# Reading a minibinder's interface with a glutathione S-transferase domain protein

The target is a glutathione S-transferase N-terminal domain-containing protein from Pseudomonadota.

Target sequence: MKLISALPSPFVRKVRIALIEKGIRFTTVVDNPWSVDCEVARHNPLGKVPTLILDDGRILYDSKVIVGFLETLNREPRLLPDEPSLRVEHRQIEALADSVCDAVVLIVQERARSPDLQSQDWIHRQFGKVESGVAEAARVLGTRSLYIANQFGLADVAVGCMLGYLDLRLAEFRWRERHANLVTLAEKLARRSSFAQSLPEAQPLREVR

Starting binder sequence: SREERERAFEELARESDEYTRPILRAAARGDYEAAARLSAEQWRRVKEEAWRRFGDPAMWEVIYYLFV

The two are predicted to dock like this:
Amino acid sequence: MKLISALPSPFVRKVRIALIEKGIRFTTVVDNPWSVDCEVARHNPLGKVPTLILDDGRILYDSKVIVGFLETLNREPRLLPDEPSLRVEHRQIEALADSVCDAVVLIVQERARSPDLQSQDWIHRQFGKVESGVAEAARVLGTRSLYIANQFGLADVAVGCMLGYLDLRLAEFRWRERHANLVTLAEKLARRSSFAQSLPEAQPLREVR
Amino acid sequence: SREERERAFEELARESDEYTRPILRAAARGDYEAAARLSAEQWRRVKEEAWRRFGDPAMWEVIYYLFV
């Protein structure tokens, strides 16, 4: 399998964590506008990372679809439980975390524009979504060690990726000072090899085989 | 050439990625001023080099691929 990646992407990291947890072999390819390998990914109608290229040439996108596909492969550990109500809870927390990441992307995009063109009102509104979304993630976790049934799963992966993305792109939000229970969760997740190996640094991505 | 642009992109991606671990380490230890300073430096560096190496309109595609 080939994973078309961007180092800073929390959506890519979600897929990487799922692959590593399940012991699935994969290679990463940096999303490069001039690379032949990325030419296949450009057949993705949205042109977004992550894109997973299967060994038979099939292309899967986006991160939610890819993680769902990986759950169908009967590889342990499962990130989604069999109980339907618990599956819905995992998916709702994933949607919350991904939506916070989307708001951060919008802030980063606006800040990339010429200063004269930037809307500070738009940035402020997106910052409000981050604030509200992270507060809801903290409220739902409460005093629990993991989001659902004291068992590592998709909700924990998605929130962990959101928190790392905030550190990378919105450090001024200072989420650790706001939500102590999320710090405890993030520290617990950081001890997993899948989270340690997926940190956006010193990656084989730039040495494509 | 295409190959030259592909290589130039990979080099800039590598240079941009050198900021990532320092930013995350600073944030993890609560040094948010350092994290913000490094993030601003990463942004400035990537934008300047994208302009210099790729120019218009390609620089905006490069910025999107590396930063967003």

The binder has 68 residues in three helices. Its site on the target includes the loop from Asp31 to Ser35, the helical stretches around Val108 and Leu168, and the tail around Pro200. Every structure and effect on binding here is computed by a prediction model, so treat each as a plausible guess that has not been measured.

## The first helix

S16A changes binder Ser16, which has no steady contact with the target. Is the prediction a gain, a loss or no change?

A large loss. Ala16 makes no steady contact either, and binder Arg2 loses its hydrogen bond to the backbone of target Trp34. The contacts at position 16 do not explain this result.

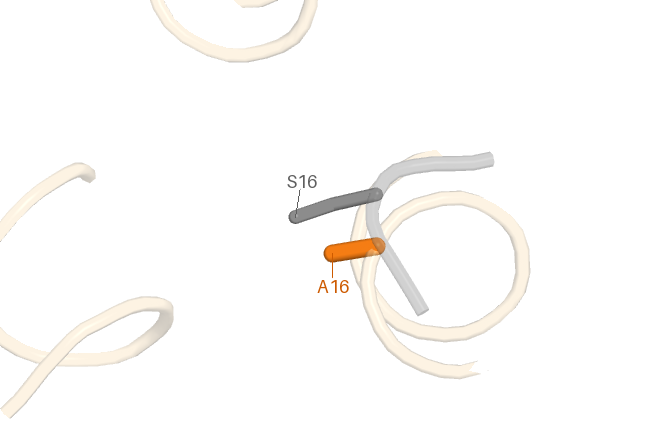
S16A, with no target residue near enough to draw; close-ups show the old side chain in gray, the new one in orange and target residues in blue. The close-ups each come from a single predicted structure, whose polar contacts are dashed; a bond that most other predictions lack is treated as absent in the text.

Binder Leu24 rests against target Asp167, Leu168 and Pro200. Would you expect L24F to bind more or less avidly than the best design so far?

Much less avidly, in the model. The binder shifts, and Phe24 keeps only Leu168. Binder Thr20 leaves Pro200, Tyr32 leaves Glu177, and Ala27 loses its backbone hydrogen bond to target Arg176. The ring is probably too bulky here.

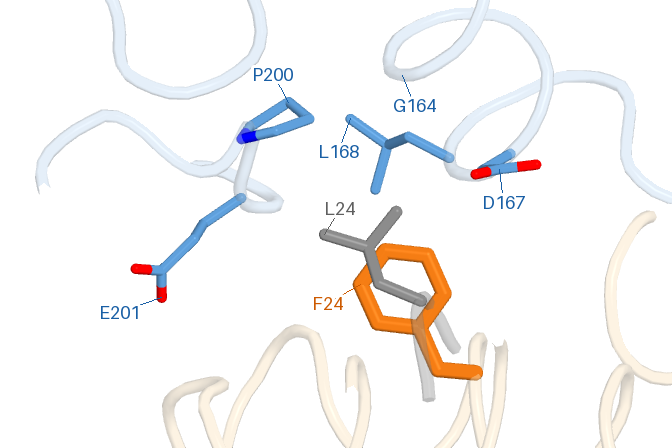
L24F beside target Gly164, Asp167, Leu168, Pro200 and Glu201.

## The second helix and a site on the first

Binder Gln42 forms a hydrogen bond with target Arg169. Should Q42W be avoided?

Yes, predicted binding drops sharply, and the variant has no reliable placement on the target. Glutamine's amide can accept a hydrogen bond from arginine, whereas tryptophan offers no equivalent acceptor and needs more room.

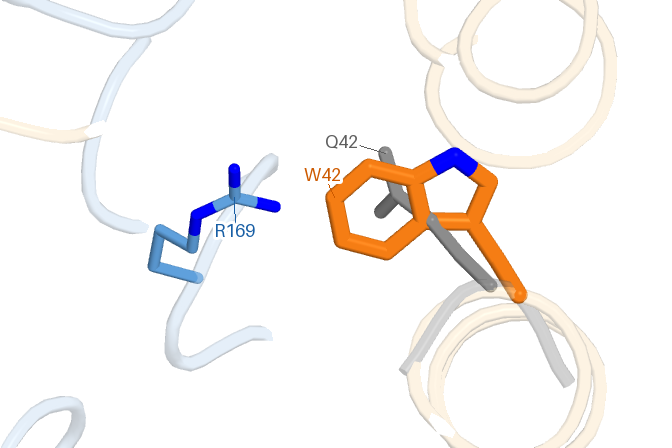
Q42W with target Arg169, the variant overlaid on the earlier design's pose.

Binder Arg14, in the first helix, has no lasting target contact. How does R14Q compare with the best design so far?

It is predicted to do far worse, with no dependable pose. Removing a positive charge might disturb the binder's own helix, but the interface offers no explanation.

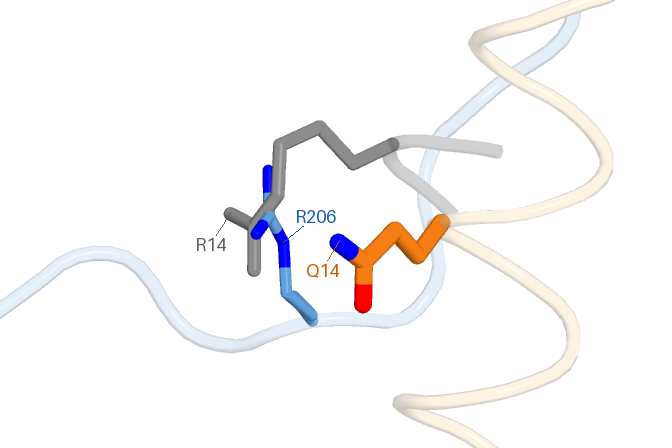
R14Q near target Arg206.

Binder Trp43 lies against target Ala112. Is the W43F variant expected to be a stronger binder?

No, much weaker. The model cannot place it with confidence. Phenylalanine is still aromatic and hydrophobic, so those properties alone appear insufficient here.

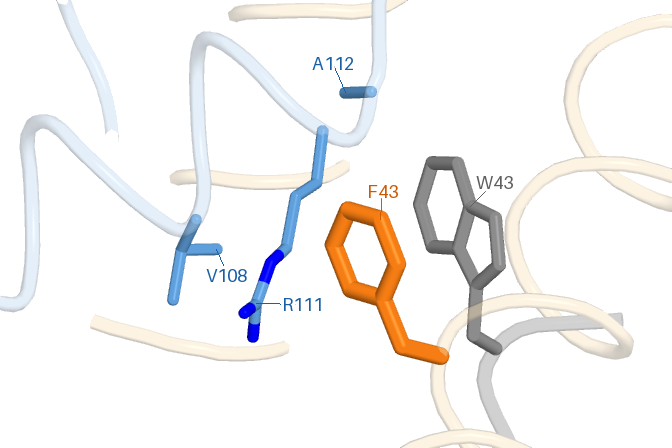
W43F beside target Val108, Arg111 and Ala112.

## Around target Trp34

F54I replaces binder Phe54, a second-helix residue that leans on target Trp34. Does the model give a gain, a loss or no change?

A large loss, and the docking becomes uncertain. Isoleucine is nonpolar, but its shorter, branched side chain probably cannot supply the broad face that phenylalanine presents to tryptophan.

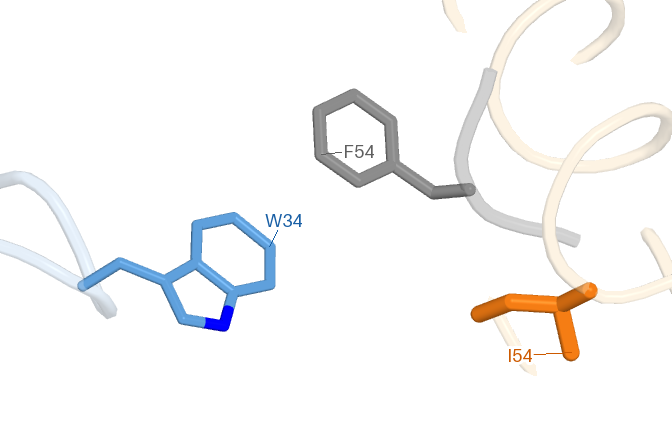
F54I with target Trp34, the variant overlaid on the earlier design's pose.

Binder Val62, in the third helix, also touches target Trp34. Is V62E predicted to bind more or less avidly than the best design so far?

Less avidly. Glu62 finds no steady partner and the binder moves. Its Phe9 gains target Val30, Met59 reaches Trp34, and Tyr64 hydrogen-bonds to the Val108 backbone. However, binder Trp43, Glu61 and Tyr65 lose Ala112, Pro33 and Asp31, respectively. A charge likely suits this nonpolar cluster poorly.

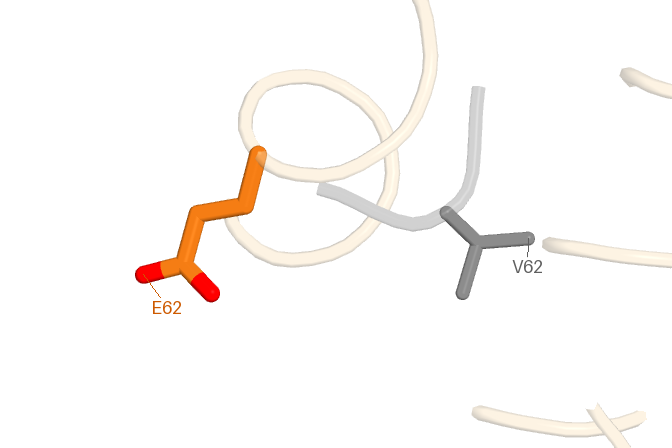
V62E, with the old binder overlaid on the new pose and no target residue near enough to draw.

Binder Phe9, in the first helix, spans target Asp31, Asn32, Pro33 and Trp34. Is F9I a mutation to avoid?

Yes, modelled binding falls steeply. Ile9 retains only Trp34. Binder Phe54 and Val62 lose that tryptophan, and Glu6 loses its backbone hydrogen bond to target Asn32. New contacts, including a hydrogen bond from binder Glu61 to Trp34, do not compensate. The ring seems to hold the binder along the whole loop.

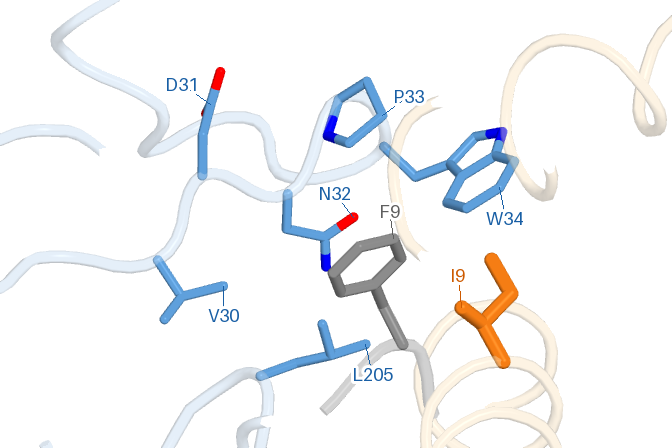
F9I beside target Val30, Asp31, Asn32, Pro33, Trp34 and Leu205.

## The Leu168 patch and the Trp34 loop

L24T alters the binder leucine that meets target Asp167, Leu168 and Pro200. How does it measure up to the best design so far?

It probably underperforms. Thr24 touches only Pro200, and binder Tyr32 loses target Ala171, although Thr20 gains Glu201 and Arg2 bonds to the target's Ser35 backbone. With threonine apparently too short and polar, and phenylalanine too large, leucine looks well matched to the space.

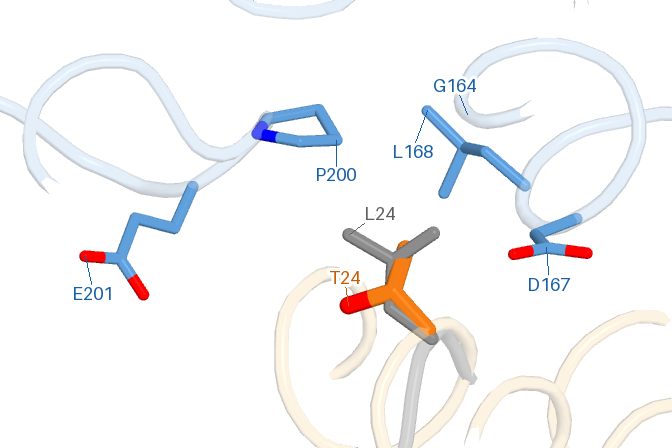
L24T beside target Gly164, Asp167, Leu168, Pro200 and Glu201.

F54H puts histidine where binder Phe54 meets target Trp34. Is this variant a stronger binder in the model?

No, far weaker. His54 has no steady contact, binder Arg2 lets go of Trp34, and the backbone bond from Glu6 to target Asn32 disappears. Binder Tyr65 gains target Ala6 and Val68 bonds to Tyr165, without making up the loss. Taken with F54I, this suggests the position needs a ring that is also nonpolar.

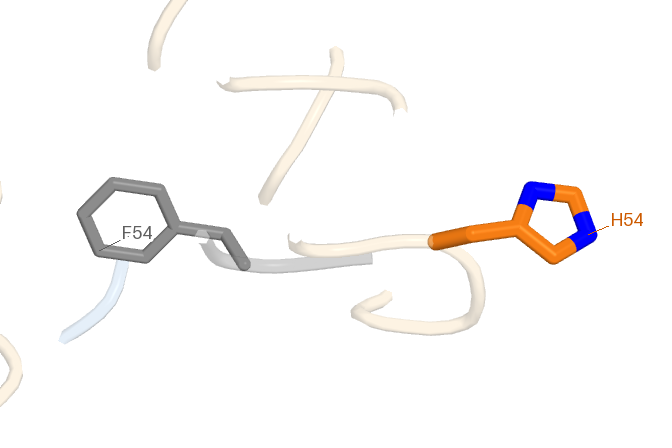
F54H, with the old binder overlaid on the new pose and no target residue near enough to draw.

## The third helix

Binder Phe67 nestles against target Val108 and Arg169, and its backbone hydrogen-bonds to that arginine. Do you predict a gain, a loss or no change from F67D?

A large computed loss, with no trustworthy pose. Aspartate could in principle pair with arginine, but it gives up the nonpolar surface that probably holds this end of the binder against Val108.

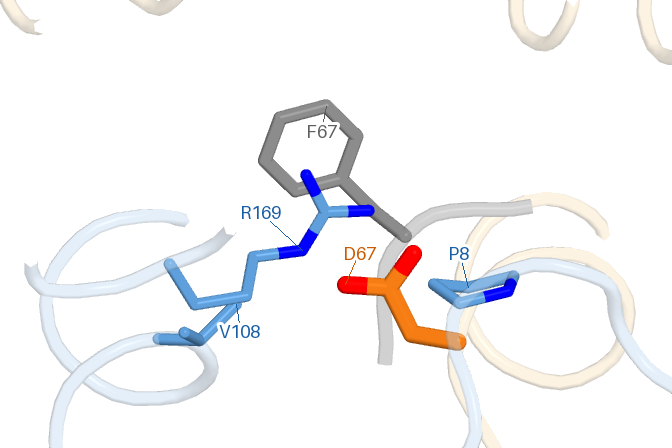
F67D with target Pro8, Val108 and Arg169, the variant overlaid on the earlier design's pose.

Binder Glu61 sits against target Pro33. Should E61L bind more or less avidly than the best design so far?

More avidly, according to the prediction. Leu61 touches the same proline, whose hydrocarbon ring likely suits a nonpolar neighbor better than a carboxylate. E61L is carried forward, and this variant becomes the best design so far.

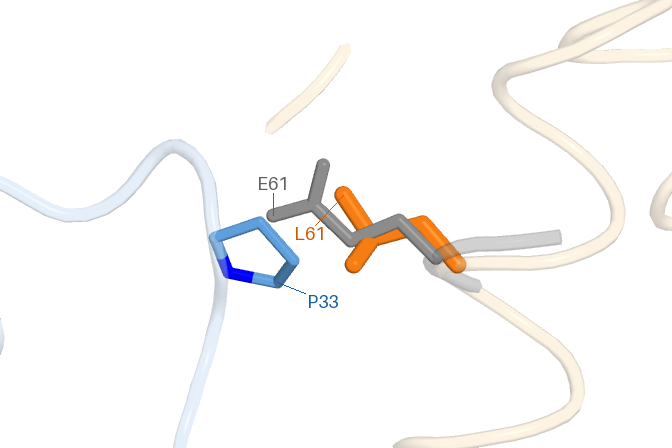
E61L beside target Pro33.

## The edges of the interface

In the design carrying E61L, binder Glu6 touches target Trp34 and Ser35, hydrogen-bonds to Ser35, and bonds through its backbone to Asn32. Should E6A be avoided?

Yes, predicted binding drops a long way. Ala6 keeps the Asn32 bond and the Trp34 contact, but Ser35 is lost and the binder shifts. Glutamate's side chain probably helps fix the first helix against the loop.

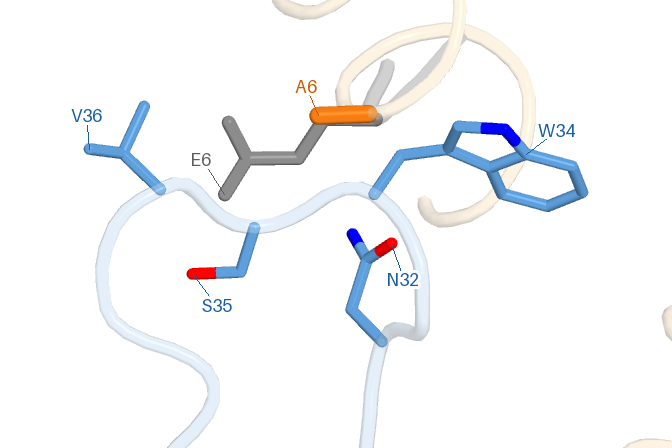
E6A beside target Asn32, Trp34, Ser35 and Val36.

Binder Ala28, late in the first helix, only grazes target Arg176. How does A28L fare against the best design so far?

It probably does worse. Leu28 also just brushes Arg176, while neighboring Ala27 loses its backbone hydrogen bond to that arginine. The extra bulk seems to disturb a useful bond without adding packing.

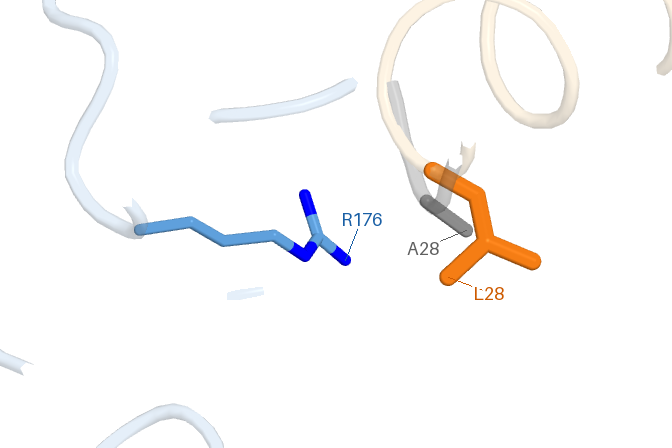
A28L beside target Arg176.

Binder Leu66, in the third helix, makes only glancing contact with target Pro8 and Arg169. Is L66R predicted to be stronger?

No, much weaker, and its position on the target is unresolved. A positive charge near Arg169 may be repelled, or the leucine may support the binder's own fold.

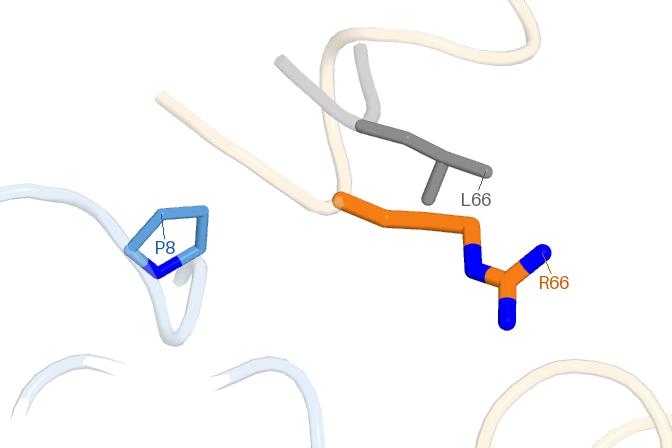
L66R beside target Pro8.

## Target Ala112 and Ser35

W43L replaces the binder tryptophan that contacts target Ala112. Is the modelled result a gain, a loss or no change?

A gain. Leu43 still meets Ala112. Binder Ser39 now hydrogen-bonds to target Arg169 and the Leu168 backbone, and Lys47 to the Ala112 backbone. Since phenylalanine fared badly, smaller size alone is not the explanation; leucine's nonplanar shape may let the second helix settle better. W43L joins E61L in the best design so far.

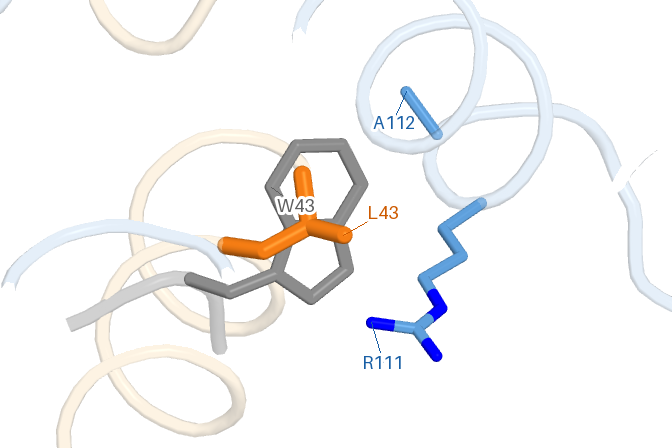
W43L beside target Arg111 and Ala112.

With both mutations present, binder Glu6 still touches target Trp34 and hydrogen-bonds to Ser35 and, through its backbone, Asn32. Would E6A now bind more or less avidly?

Far less avidly, the model predicts, and this time no pose is convincing. The second helix's added bonds apparently cannot replace what glutamate contributes at the loop.

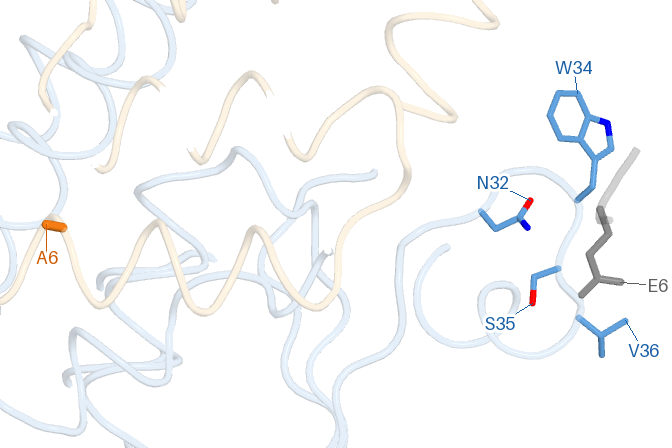
E6A with target Asn32, Trp34, Ser35 and Val36, the variant overlaid on the earlier design's pose.

## What the target asks of a binder

The best design overall carries E61L and W43L. It is predicted to bind better than the starting design, with a confidently modelled interface.

Final binder sequence: SREERERAFEELARESDEYTRPILRAAARGDYEAAARLSAEQLRRVKEEAWRRFGDPAMWLVIYYLFV

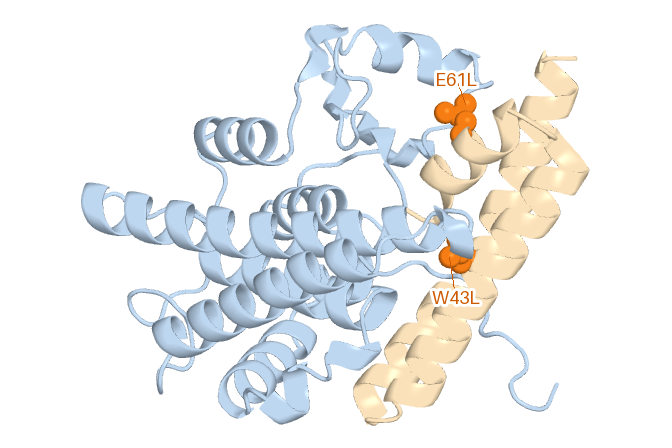
The final complex, with the target in pale blue, the binder in pale orange and the side chains that differ from the start as orange spheres.

At target Pro33 and Trp34, the predictions favor a nonpolar cluster on the binder: phenylalanines at 9 and 54, leucine at 61 and valine at 62. Binder Glu6 adds a polar hold on Ser35.

Around target Leu168 and Arg169, they favor binder Leu24 for its fit, Gln42 for its hydrogen bond, and Phe67 for bridging to Val108. A small residue at 28 appears to preserve the neighboring bond to Arg176. Opposite target Ala112, leucine at 43 is preferred to either aromatic residue tried, and comes with hydrogen bonds from binder Ser39 and Lys47.

The predictions argue against charges at binder positions 62, 66 and 67, added bulk at 24, 28 and 42, and the smaller replacements tried at 6, 9, 24 and 54. They also favor keeping Arg14 and Ser16, even though neither steadily touches the target.